Editing an antibody against a clostridial cupin

The starting design is an antibody Fv, a pair of heavy and light variable domains, set against several strands and neighbouring loops of a cupin domain-containing protein from Clostridia. All structures and binding outcomes here are predictions, with no experiment behind them.

Target: MIRRKDELTKVVGPIEGGKGNITRELLIEGDELKNQAKVFAKLSVPVGGSVGLHEHNKDYEVYYILSGKGEVLDGDKIVQVNEGDVVYAINTKHYIENIGDEELVFLAVIINL

Starting design: VH: QVQLTESGPGLVAPSQSLSITCTVSGFSVSTYWMHWVRQPPGKGLEWLVVILQDDSSYYNSALKSRLSISKDNSKSQVFLKMNSLQTDDTAMYYCARDSRMDYWGQGTTLTVSS VL: DIELTQSPATLSVTPGDSVSLSCRASQSVENRLHWYQQKSHESPRLLIKYADERESGIPSRFSGSGSGTDFTLSINSVETEDFGMYFCQQNYLMPLTFGGGTKLEIK

Residues are numbered sequentially along each chain, not by an antibody scheme. Heavy Trp33 lies against target Ile78 and Tyr95, while light Tyr92 and Met94 form backbone hydrogen bonds with target Ile78 and Asp76. Target Glu71 draws polar contacts from heavy Ser99 and Arg100 and light Arg32 and Tyr50. Further out, heavy Asp54 and light Glu53 pair with target Lys93 and Lys69, respectively. Each step starts from the best design so far and is judged against it.

Problem: What verdict would you give heavy Tyr32→Asn for binding the target?

Solution: Favourable; predicted binding goes up, and the edit stays. The tyrosine rests against target Lys19, which the smaller asparagine only grazes. Elsewhere, light Met94 reaches target Ile78, light Asn91 loses its packing there, and light Tyr50 loses its hydrogen bond to target Glu71. These shifts do not readily explain the gain.

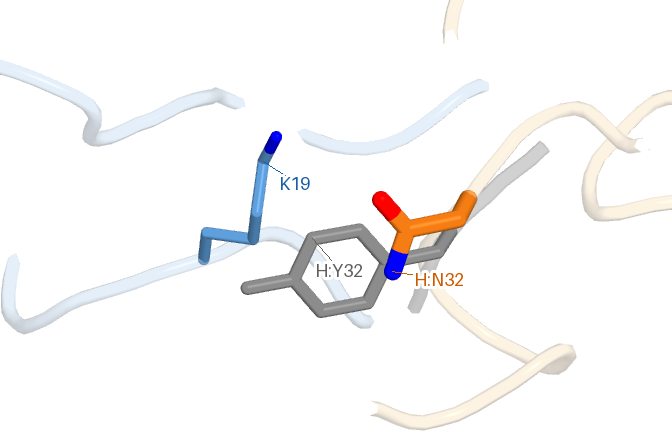
Heavy Tyr32→Asn beside target Lys19, with the old side chain gray, the new one orange and the target blue. Each close-up shows one of several predicted models, with close polar atoms joined by dashes; the text goes by what most predictions agree on, which may be fewer bonds.

Problem: Would heavy Trp33→Ile tighten or loosen the grip on the target?

Solution: Loosen it greatly, the model predicts, so the edit is dropped. Tryptophan spans target Ile78 and Tyr95; with isoleucine, no reliable binding arrangement emerges. A short, branched side chain may be unable to reach across this hydrophobic patch.

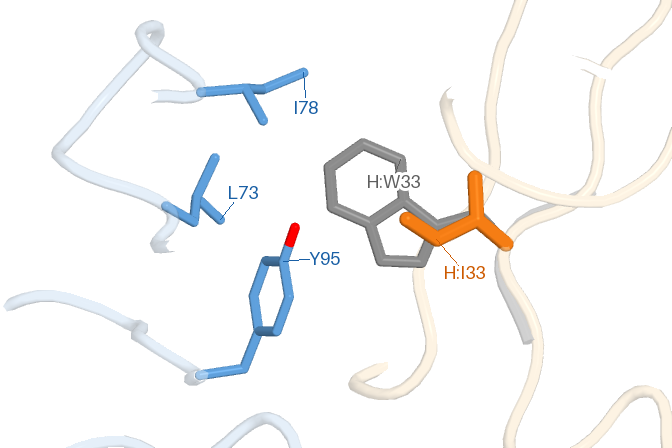
Heavy Trp33→Ile, overlaid on the earlier pose, with target Leu73, Ile78 and Tyr95.

Problem: Do light Glu30→Leu and Arg32→Ile together push affinity up or down?

Solution: Down, as computed, and neither is kept. Light Glu30 only brushes target Val79, and leucine finds no lasting contact. Light Arg32 packs against target Glu71 and Ile78, forming a salt bridge with the first and a hydrogen bond to the backbone of the second. Isoleucine touches only target Val79. That lost reach may be the cost, although light Tyr50 regains its bond to target Glu71.

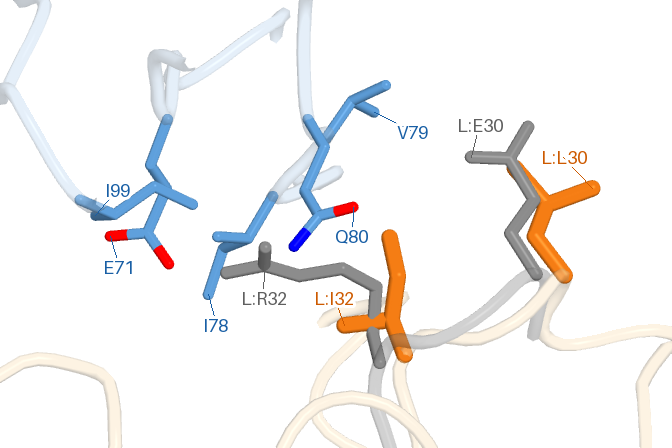
Light Arg32→Ile and Glu30→Leu with target Glu71, Ile78, Val79, Gln80 and Ile99.

Problem: Is heavy Tyr58→Phe a neutral change as far as binding goes?

Solution: Yes, it is predicted to be about neutral, and tyrosine stays. Removing the hydroxyl breaks a hydrogen bond to the backbone of target Gly75, but the ring still leans on target Asp76. The bond seems to add little, perhaps because water can replace it.

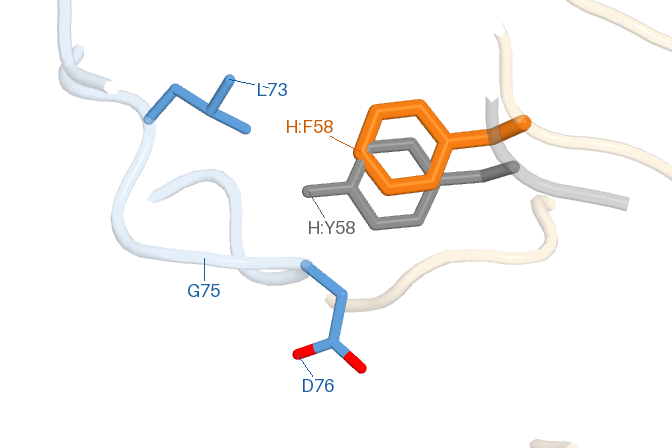
Heavy Tyr58→Phe with target Leu73, Gly75 and Asp76.

Problem: With heavy Thr31→Ser and Leu52→Asp, is binding increased, decreased or unchanged?

Solution: Sharply decreased in the prediction; both are discarded. The threonine skims target Gly17, Gly18 and Lys19, and the leucine packs against target Leu53. The variant cannot be placed with confidence. Putting a charge against a leucine is the likelier problem, though the edits are not tested separately.

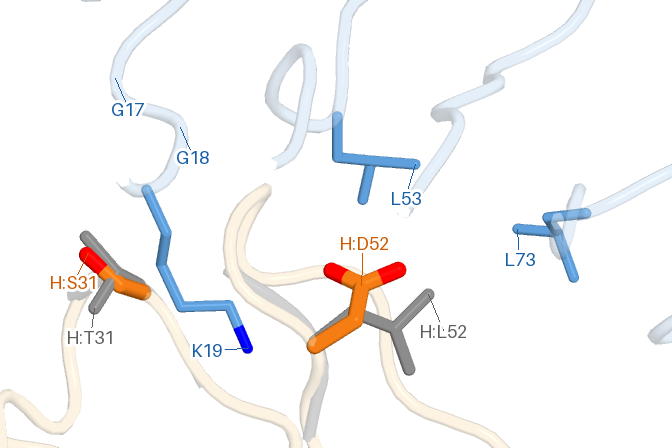
Heavy Thr31→Ser and Leu52→Asp, overlaid on the earlier pose, with target Gly17, Gly18, Lys19, Leu53 and Leu73.

Problem: What verdict describes the binding consequence of heavy Asp54→Leu with light Arg32→Phe?

Solution: Decline. The predicted drop is large, and the pair is set aside. The aspartate sits against target Leu53 and Lys93, the arginine against target Glu71 and Ile78, and without them the pose is uncertain. Leucine cannot complement a lysine's charge, and a rigid ring may fit poorly where arginine bends. Either could be responsible.

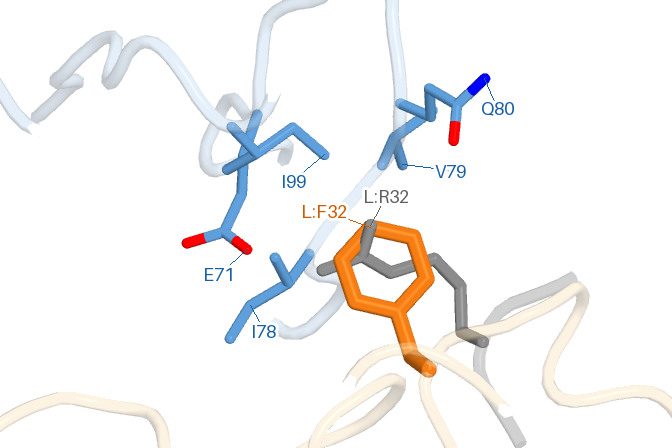
Light Arg32→Phe with target Glu71, Ile78, Val79, Gln80 and Ile99.

Problem: What is your verdict on heavy Ser99→Tyr with light Tyr92→Phe?

Solution: Strongly unfavourable; modelled binding falls, and neither goes forward. The serine hydrogen-bonds to target Glu71, while light Tyr92 lies along target Lys77 and bonds to target Ile78 through its backbone. No dependable pose remains. Phenylalanine could in principle preserve both of the tyrosine's contacts, so crowding at heavy position 99 is the more plausible cause.

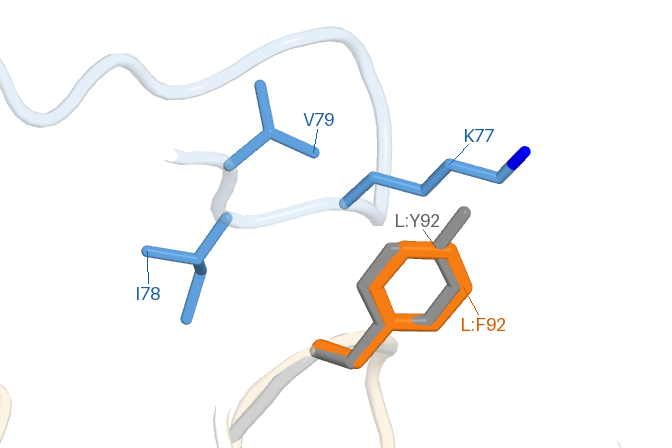
Light Tyr92→Phe, overlaid on the earlier pose, with target Lys77, Ile78 and Val79.

Problem: Would heavy Ser99→Ile tighten or loosen the grip?

Solution: Loosen it, by prediction, so serine stays. Isoleucine packs against target Glu71 and Ile78 but cannot make serine's hydrogen bond. Light Arg32 adds contact with target Val79 and light Tyr50 bonds to target Glu71, without making up the difference. A small hydrogen-bond donor appears to suit this spot beside the carboxylate.

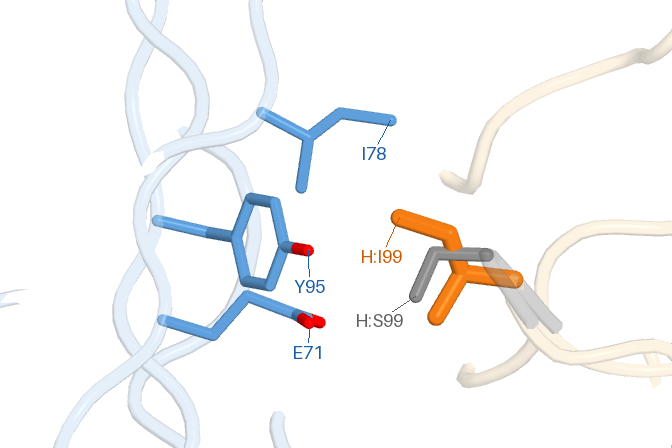
Heavy Ser99→Ile with target Glu71, Ile78 and Tyr95.

Problem: Which way do light Arg32→Met and Met94→Phe move affinity, up or down?

Solution: Up, in the model, and both join the best design so far. Light Met32 gives up arginine's salt bridge and hydrogen bond but keeps the packing on target Glu71 and Ile78 and adds Val79. Light Phe94 retains the contacts with target Asp76 and Ile78, backbone bond included, and reaches Leu73. Light Tyr50 bonds to target Glu71 again, and heavy Ser56 bonds to target Lys93 as heavy Asp54 stops packing there. Broader hydrophobic coverage may explain the gain, but neither edit can claim it alone.

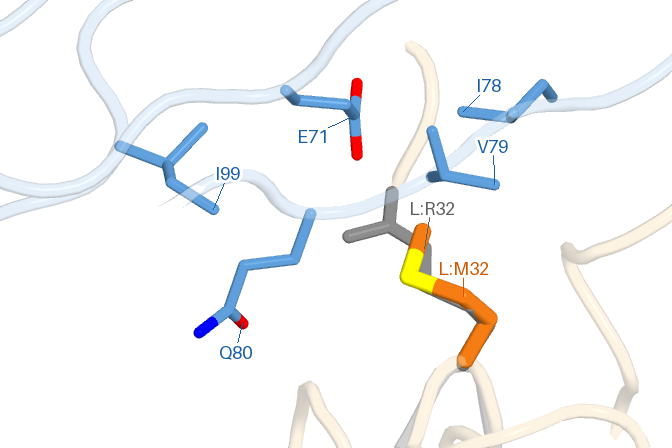
Light Arg32→Met with target Glu71, Ile78, Val79, Gln80 and Ile99.

Problem: Is light Tyr50→Thr with light Phe94→Tyr neutral for binding?

Solution: No, it is predicted to be highly detrimental, and both are rejected. The variant has no convincing placement. Threonine is probably too short to reproduce tyrosine's bond to target Glu71 and packing on target Ile99. The other edit adds a hydroxyl to a ring lying against target Leu73 and Ile78, which could also hurt.

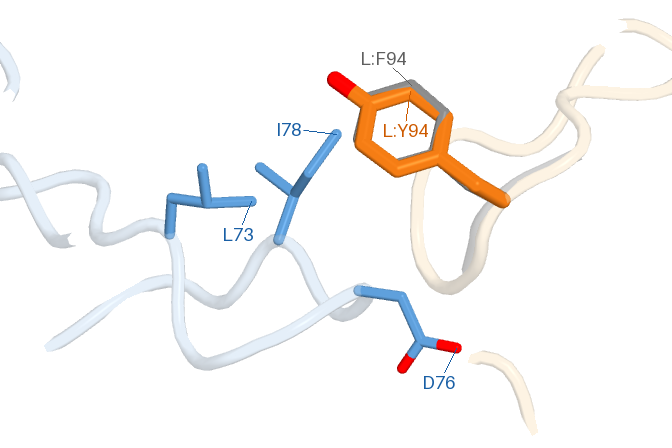
Light Phe94→Tyr, overlaid on the earlier pose, with target Leu73, Asp76 and Ile78.

Problem: Is binding increased, decreased or unchanged by heavy Trp33→Met with light Asn91→Gly?

Solution: Increased, as modelled, and both are carried forward. Methionine keeps tryptophan's contact with target Tyr95 but lets go of Ile78. The asparagine grazes target Glu71 and Ile78, the glycine only Ile78. Light Asn31 gains packing on target Gln80, and heavy Asp98 no longer sits close to the like charge of target Glu97. Easing that repulsion may help, and flexible methionine may reach where isoleucine cannot, but the two edits' shares are unknown.

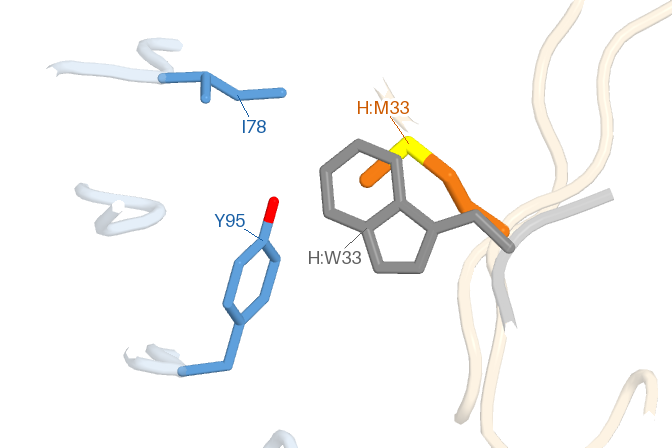
Heavy Trp33→Met with target Ile78 and Tyr95.

Problem: What effect does heavy Tyr58→Phe have on binding in this updated design?

Solution: None. Predicted binding is about level, so tyrosine remains. Again the bond to target Gly75 disappears while the ring stays against target Asp76.

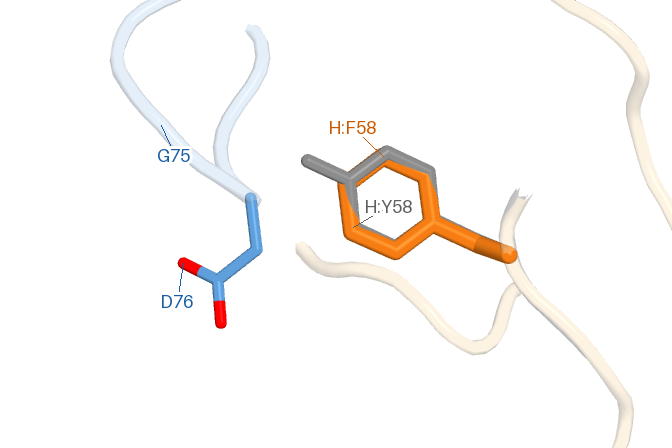
Heavy Tyr58→Phe with target Gly75 and Asp76.

Problem: What verdict does heavy Asp98→Ala earn?

Solution: Neutral; computed binding is roughly flat, and the edit is not adopted. The aspartate forms a salt bridge with target Lys19 in the starting design but by now hardly meets it. Alanine makes no persistent contact, and there seems little left to lose.

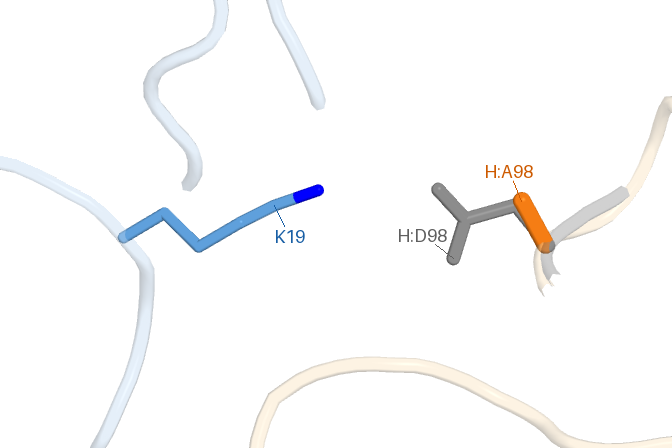
Heavy Asp98→Ala with target Lys19.

Problem: Would heavy Asn32→Ser with heavy Leu52→Asn tighten or loosen the grip?

Solution: Loosen it, the prediction says, and both are dropped. Heavy Asn32 now hydrogen-bonds to target Lys19, a contact the shorter serine does not sustain. The polar asparagine at heavy position 52 only brushes target Leu53, where leucine packs, and light Asn31 loses its packing on target Gln80. Each loss could contribute.

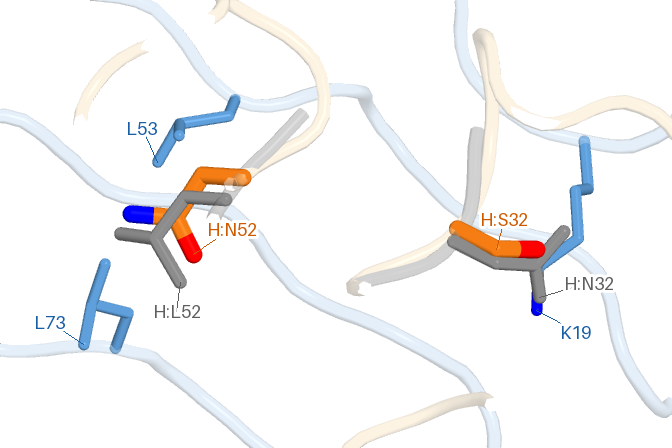
Heavy Leu52→Asn and Asn32→Ser with target Lys19, Leu53 and Leu73.

Problem: Do heavy Val29→Ile and Tyr58→Phe push affinity up or down?

Solution: Neither direction, it seems from the model, and the design stays as it is. Neither valine nor isoleucine holds a contact with the target. Phenylalanine once more forfeits the bond to target Gly75 and keeps the packing on target Asp76.

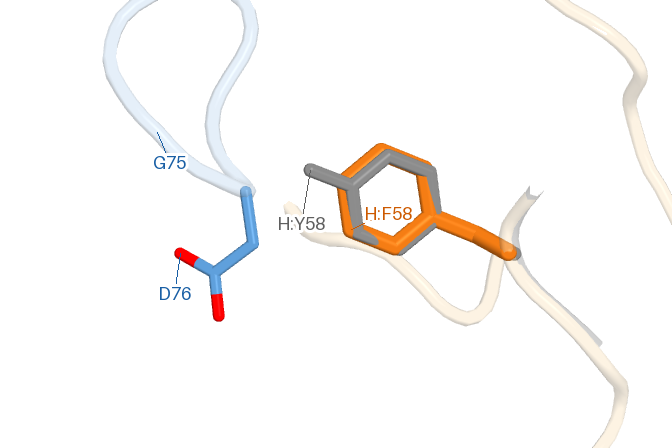
Heavy Tyr58→Phe with target Gly75 and Asp76.

The best design overall carries heavy Tyr32→Asn and Trp33→Met with light Arg32→Met, Asn91→Gly and Met94→Phe. It is predicted to bind far better than the start, and its interface is modelled with confidence.

Final design: VH: QVQLTESGPGLVAPSQSLSITCTVSGFSVSTNMMHWVRQPPGKGLEWLVVILQDDSSYYNSALKSRLSISKDNSKSQVFLKMNSLQTDDTAMYYCARDSRMDYWGQGTTLTVSS VL: DIELTQSPATLSVTPGDSVSLSCRASQSVENMLHWYQQKSHESPRLLIKYADERESGIPSRFSGSGSGTDFTLSINSVETEDFGMYFCQQGYLFPLTFGGGTKLEIK

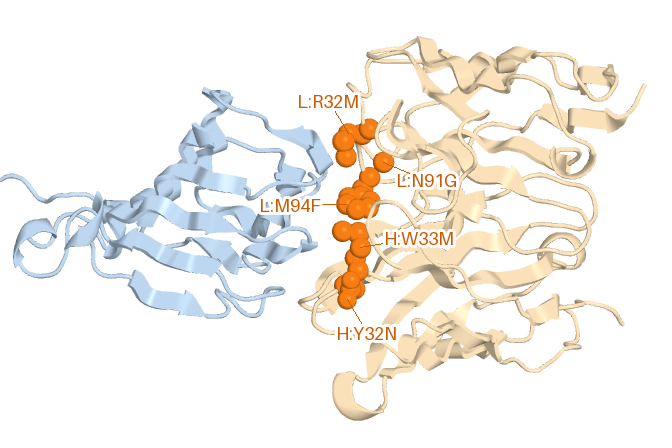
The final complex, with the target pale blue, the binder pale orange and the changed side chains as orange spheres.

What does this target want? The predictions favour hydrophobic cover over target Ile78, Val79 and Tyr95, supplied by flexible methionines at light 32 and heavy 33 and phenylalanine at light 94, though all three arrive in paired edits. The backbones of light 92 and 94 anchor the stretch from target Asp76 to Ile78. Target Glu71 is best served by hydrogen-bond donors, a small serine at heavy 99 and a long tyrosine at light 50.

Around this core, the favoured design has leucine at heavy 52 against target Leu53 and asparagine at heavy 32 towards target Lys19. Heavy Asp54, heavy Arg100 and light Glu53 form salt bridges with target Lys93, Glu97 and Lys69, respectively. The hydroxyl of heavy Tyr58 and the charge of heavy Asp98 look optional. The predictions argue against isoleucine at heavy 33 and bulk at heavy 99 and, less firmly because other edits come along, against polar residues at heavy 52, branched or aromatic ones at light 32, and a short side chain at light 50.